Side-chain variants of a minibinder against Finegoldia magna NrdR

The chosen site on the transcriptional repressor NrdR of Finegoldia magna posed a problem of mixed chemistry. Its helices and their connecting loop placed valine, isoleucine and phenylalanine side chains beside charges of both signs, so a binder had to cover nonpolar surface while accommodating groups that are costly to remove from water.

Target sequence: MKCPFCNASDTKVVDTRASEDDKIVRRRRECISCHKRFTTYERYDFNNLTVVKKDKNREAFDRDKVYRGMKKSCEKRPVPDSVLLEATKEIEVELTHSNKREVDSSEIGELIMKKLKKIDKVAYIRFASVYREFTDVKSFNEEISKLDNE

Starting design, a minibinder of 91 residues: QMTKAELLLEAFLARLMFLSDDEDLVDDIADDFYRRIRRNPSMTISEVARLFLERVEVNRGRLFGFRGGDGDDGDEDVRRFLAFLELLAAQ

All structures and outcomes described here were predicted computationally, and none was tested by experiment.

The starting design met the target mainly through helices 1 and 4. Binder helix 1 ran from target I144, L147 and D148 at one end to R126, S129 and V130 at the other, while helix 4 covered the target loop from E133 to D136, along with V137 and F140. Each trial made one mutation in the working design, the best binder sequence up to that point, and was judged against it.

Trial 1. A14Q, in helix 1, gave a far poorer predicted binder. The alanine had rested against target R126, and with glutamine in its place the binder could no longer be positioned reliably on the target. There were thus no new contacts to interpret, but a plausible inference was that the space beside R126 admitted little more than a methyl group. A14 was retained.

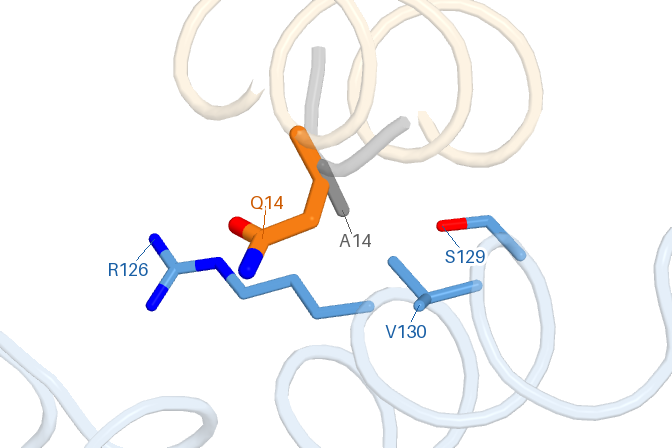
Binder mutation A14Q, with the old side chain in gray, the new one in orange and target R126, S129 and V130 in blue. These views use one predicted model apiece and draw its polar contacts as dashes; the text goes by what most predictions agree on, which may be fewer bonds.

Trial 2. With L88A, in helix 4, the design was about as good a predicted binder as before. Leucine had lain against target V137 and F140, whereas alanine only grazed V137. Binder F84 also lost contact with these two residues, and binder L7 gained target I144. The bulk of L88 appeared dispensable, but removing it brought no advantage, and the working design stayed as it was.

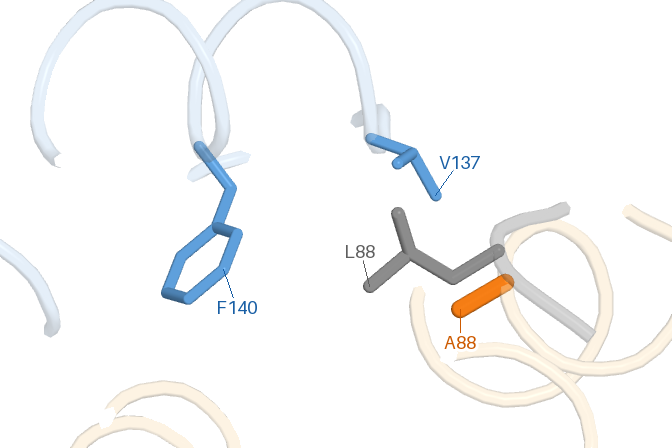
L88A in the binder, shown with target V137 and F140.

Trial 3. R15S, in helix 1, made the design a poorer predicted binder. Arginine had formed a hydrogen bond to the backbone of target S129 and leaned on E133. Serine made only glancing contact with S129 and V130, and binder L88 came away from target F140. Although serine can form hydrogen bonds, it was probably too short to do so across this gap. The mutation was dropped.

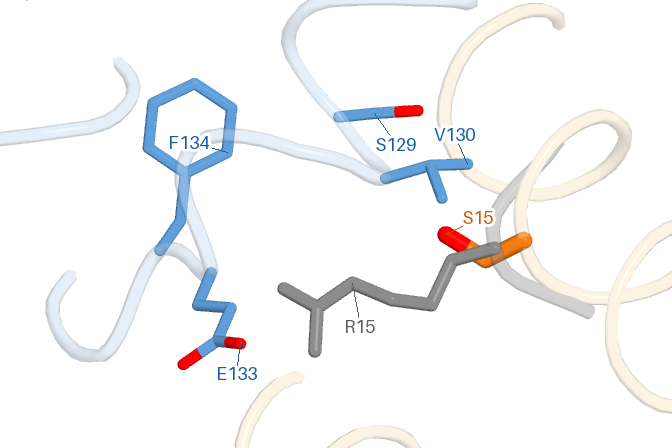
The R15S site beside target S129, V130, E133 and F134.

Trial 4. D77R, in helix 4, produced a better predicted binder. The aspartate had held a negative charge close to that of target E133. The arginine had only marginal contact with E133 in this model, which suggested that relief of repulsion mattered more than any new pairing. Binder R15 also settled against target S129 and V130. D77R was carried into the working design.

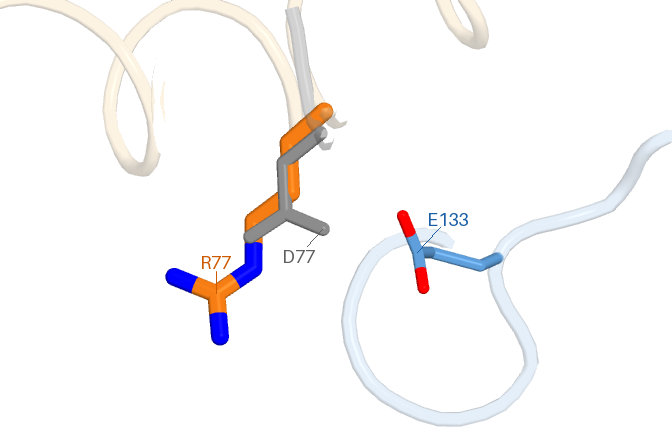
Binder mutation D77R and target E133.

Trial 5. F84W, in helix 4, left the design neither a better nor a poorer predicted binder. Phenylalanine had contacted target F134, T135, V137 and F140; tryptophan exchanged V137 for D136 and made a hydrogen bond to the D136 backbone. Elsewhere, binder K4 gave up target I144 and hydrogen-bonded to N141, binder L7 moved from target L147 to I144, binder L87 reached target D136, and binder R15 lost target V130. Either aromatic ring seemed to suit this surface, with gains and losses perhaps cancelling. F84 was kept.

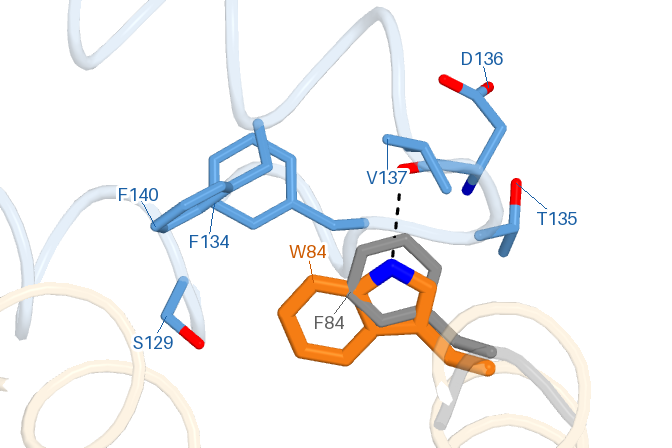
F84W among target residues S129, F134, T135, D136, V137 and F140.

Trial 6. The helix 1 variant A14K was a far poorer predicted binder. Where alanine had fitted against target R126, lysine yielded no dependable model of the complex. A positive charge beside R126 may have contributed, but neutral glutamine had also been very damaging, so excess size was the simpler explanation for both. Alanine stayed.

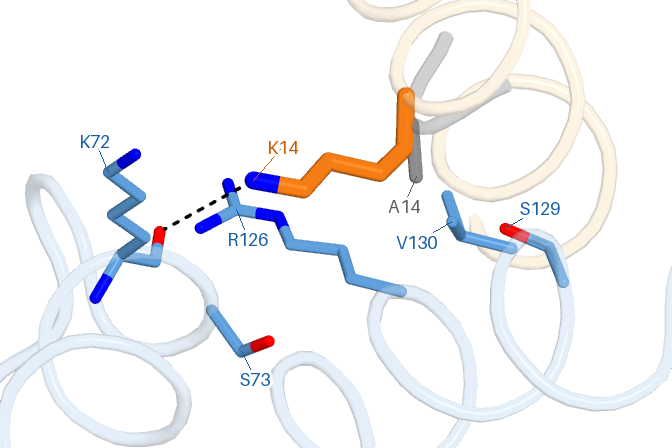
A14K in the binder, with target K72, S73, R126, S129 and V130.

Trial 7. R15F, in helix 1, resulted in a much poorer predicted binder. In the working design, arginine lay along target S129, V130 and E133, with its hydrogen bond now directed to the backbone of F134. Phenylalanine kept only the V130 and E133 contacts. Binder F84 lost target T135 and binder L88 lost V137 and F140, although binder A11 gained target F134 and binder R77 formed a salt bridge with E133. Taken with the serine result, this suggested that the position needed both reach and a hydrogen-bond donor. R15 was retained.

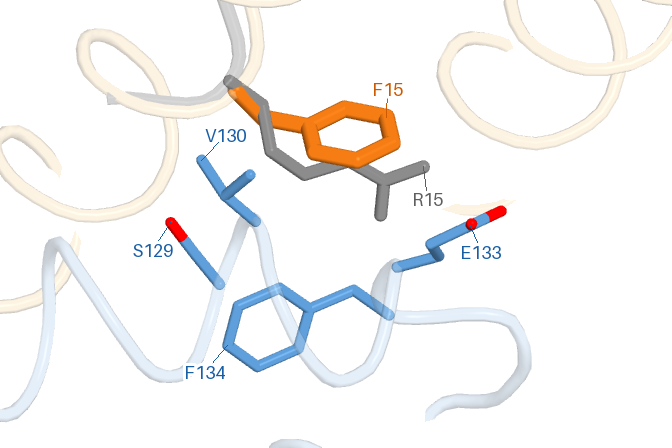
Binder mutation R15F next to target S129, V130, E133 and F134.

Trial 8. G74A, in a binder loop, gave a comparable predicted binder. Neither residue had a persistent contact with the target. Alanine restricts the backbone more than glycine does, but this apparently mattered little here, and the mutation was not adopted.

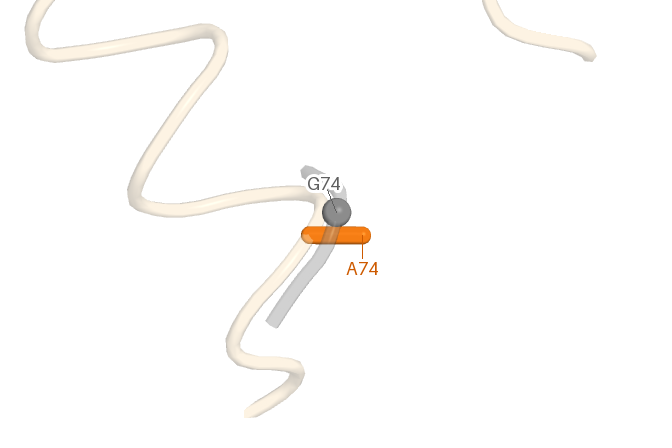
G74A in the binder, with no target residue near enough to be drawn.

Trial 9. After L88Y, in helix 4, the design remained about as good a predicted binder. Tyrosine preserved the contacts of leucine with target V137 and F140 and added a hydrogen bond to N141, while binder L7 picked up target I144. A hydrogen bond near solvent often only replaces one to water, which could explain the lack of benefit. Alanine and tyrosine had now both been tolerated at this position, and leucine stayed in place.

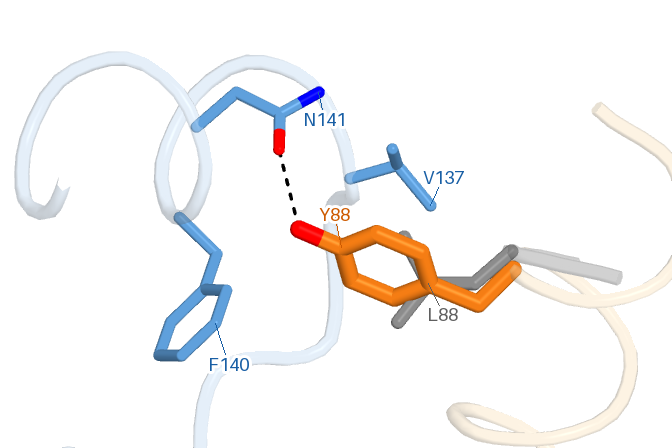
The L88Y site with target V137, F140 and N141.

Trial 10. E10R, in helix 1, made a far poorer predicted binder. Glutamate had touched target V122 and formed a salt bridge with R126; the arginine variant had no trustworthy placement on the target. The charge reversal presumably replaced an attraction to R126 with a repulsion. E10 was kept.

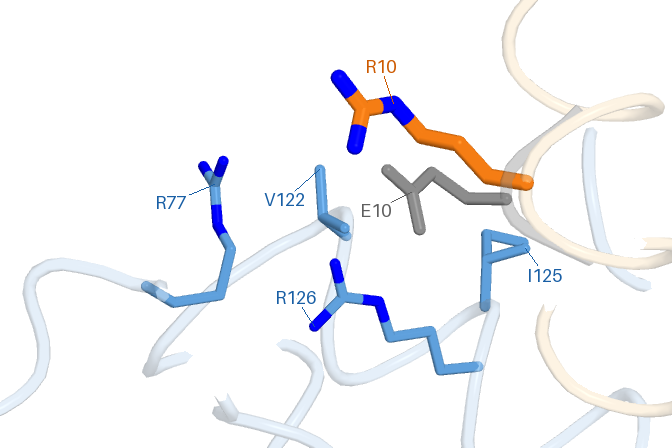
Binder mutation E10R, shown with the target's R77, V122, I125 and R126.

Trial 11. F12M, in helix 1, yielded an essentially equivalent predicted binder. The phenylalanine had only brushed target F140, and methionine made no consistent contact. Binder L7 gained target I144 as binder L88 lost F140. Position 12 seemed peripheral to the interface in this design, and the mutation was set aside.

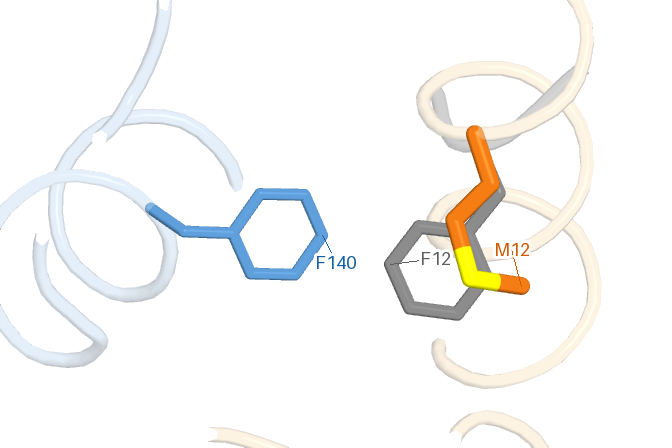
F12M in the binder and F140 of the target.

Trial 12. The D24E variant, altered in helix 2, was no better or poorer as a predicted binder. The mutation preserved the charge and added one methylene group at a position where neither side chain engaged the target in a sustained way. The working design was unchanged.

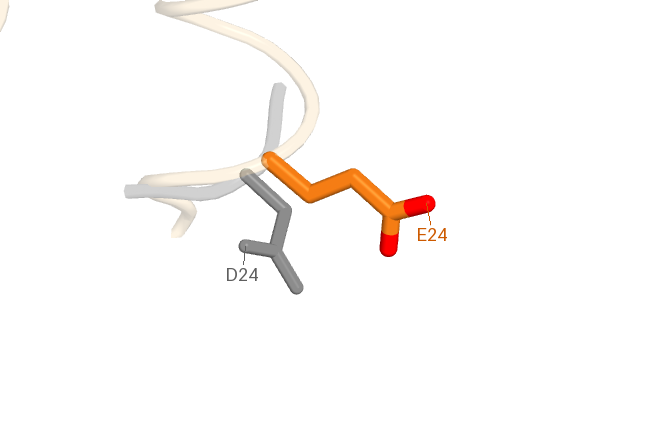
The D24E site, with no target residue within drawing range.

Trial 13. K4R, in helix 1, gave a predicted binder on a par with the working design. Lysine had lain against target I144 and D148 and hydrogen-bonded to S145. Arginine maintained the I144 contact and the bond to S145, and formed a salt bridge with D148. The two long, positive side chains appeared interchangeable, possibly because water weakens an exposed ion pair. K4 was retained.

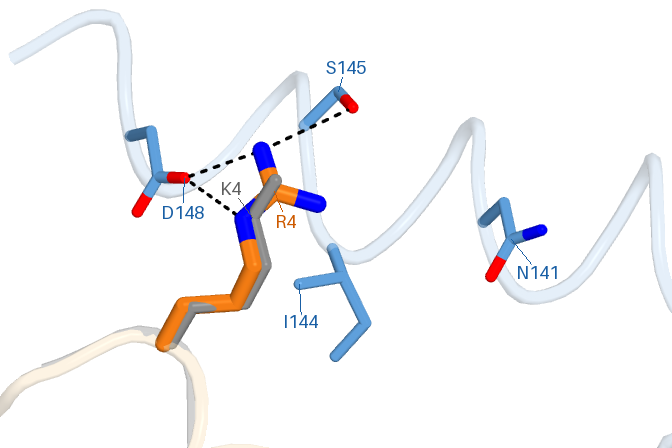
K4R alongside target N141, I144, S145 and D148.

Trial 14. M2I, in the loop preceding helix 1, made the design a better predicted binder. Isoleucine contacted target V122 as methionine had, and binder L7 gained a contact with target K121. The branched, less flexible side chain may have helped to seat the start of the helix, although the small change in contacts did not establish a cause. M2I joined D77R in the working design.

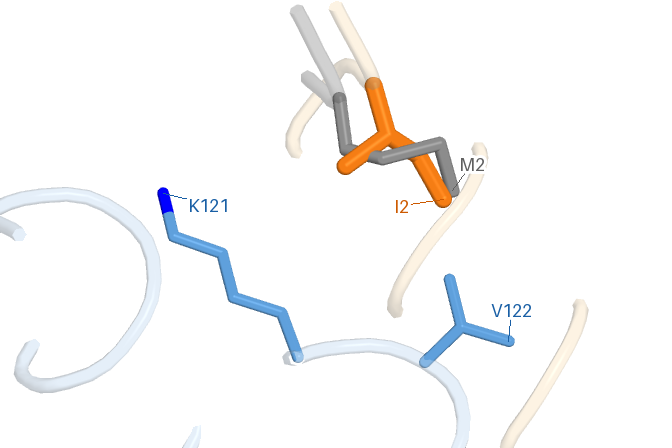
Binder mutation M2I with target K121 and V122.

Trial 15. With E10L, in helix 1, the design became a far poorer predicted binder. Glutamate had rested on target V122 and paired with R126, whereas the leucine variant could not be placed with any certainty. Leucine could in principle cover a valine but offered no charge to R126. Since both a positive and a neutral replacement had fared badly, loss of the salt bridge was the likely common cause. The glutamate remained.

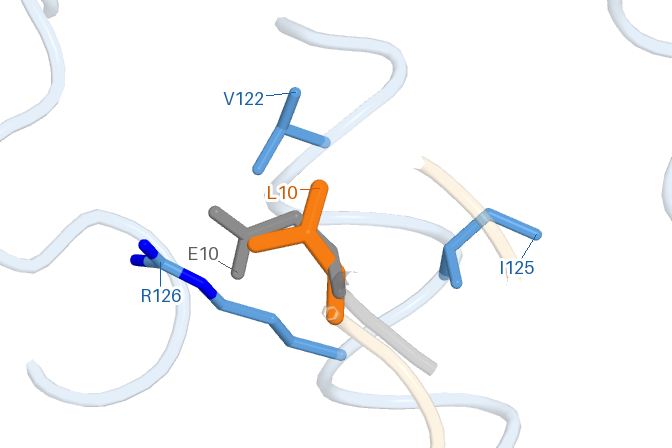
The E10L site beside target V122, I125 and R126.

Trial 16. L8A, in helix 1, led to a better predicted binder. Alanine still touched target F140, as leucine had. Binder I45, in helix 3, now reached target I144, while binder I2 lost its contact with V122. The smaller side chain may have let the helical bundle sit closer to the nonpolar patch formed by F140 and I144. L8A was added to the working design.

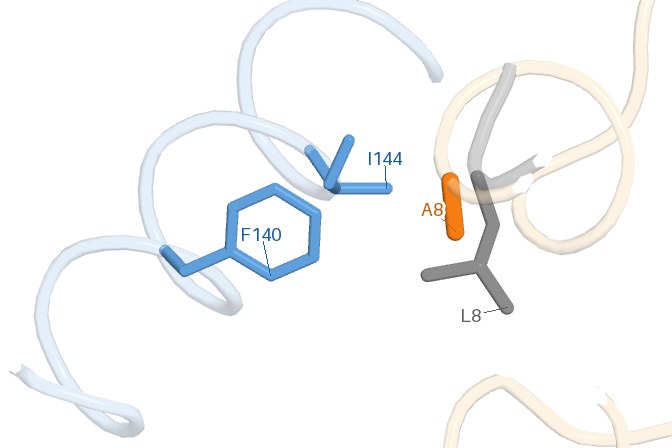
L8A in the binder, shown with target F140 and I144.

Trial 17. N59D, in helix 3, produced a similar predicted binder. Neither asparagine nor aspartate held a lasting contact with the target, so the added negative charge probably lay too far from the interface to matter. The mutation was not carried forward.

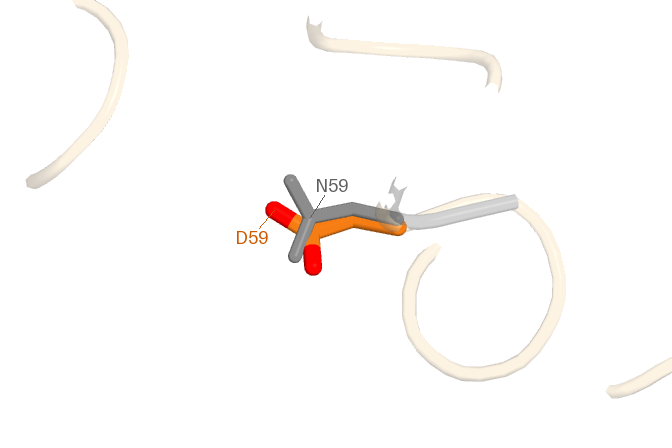
Binder mutation N59D, with no target residue close enough to appear.

The best design overall combined M2I, L8A and D77R. It was a far better predicted binder than the starting design, and its interface was modelled with confidence.

Final design: QITKAELALEAFLARLMFLSDDEDLVDDIADDFYRRIRRNPSMTISEVARLFLERVEVNRGRLFGFRGGDGDDGDERVRRFLAFLELLAAQ

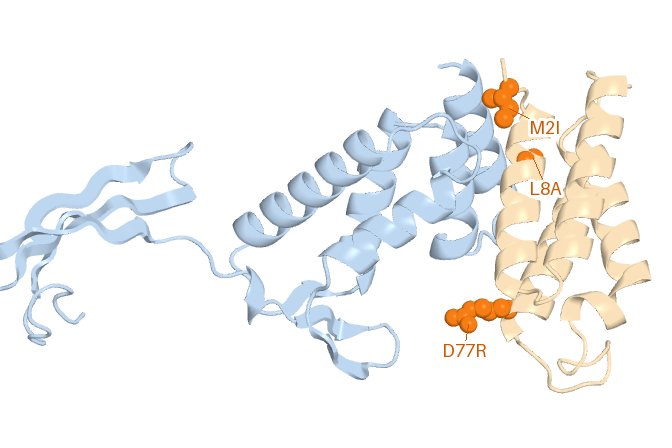
The whole final complex, with the target in pale blue, the binder in pale orange and the side chains changed by M2I, L8A and D77R as orange spheres.

The predictions favored an interface anchored on three positions of binder helix 1: an acidic residue at 10 to pair with target R126, a very small one at 14 to fit against the same arginine, and a long hydrogen-bond donor at 15 to reach the target backbone at S129 or F134. Near target E133 they preferred positive charge, and binder R77 and R80 both formed salt bridges with it in the final model.

On the nonpolar surface, the predictions favored isoleucine over methionine at binder position 2, which finally lay against target K121, and alanine over leucine at 8, facing target F140. Binder L7, A11, F18 and I45 provided further nonpolar contact but were never varied. Either aromatic residue tried at 84 served against target F134 and F140, either lysine or arginine served at 4 near target D148, and position 88 accepted small and large side chains. The features to avoid in the binder, according to the predictions, were loss of the acid at 10, long side chains at 14, short or nonpolar replacements at 15, and a negative charge beside target E133.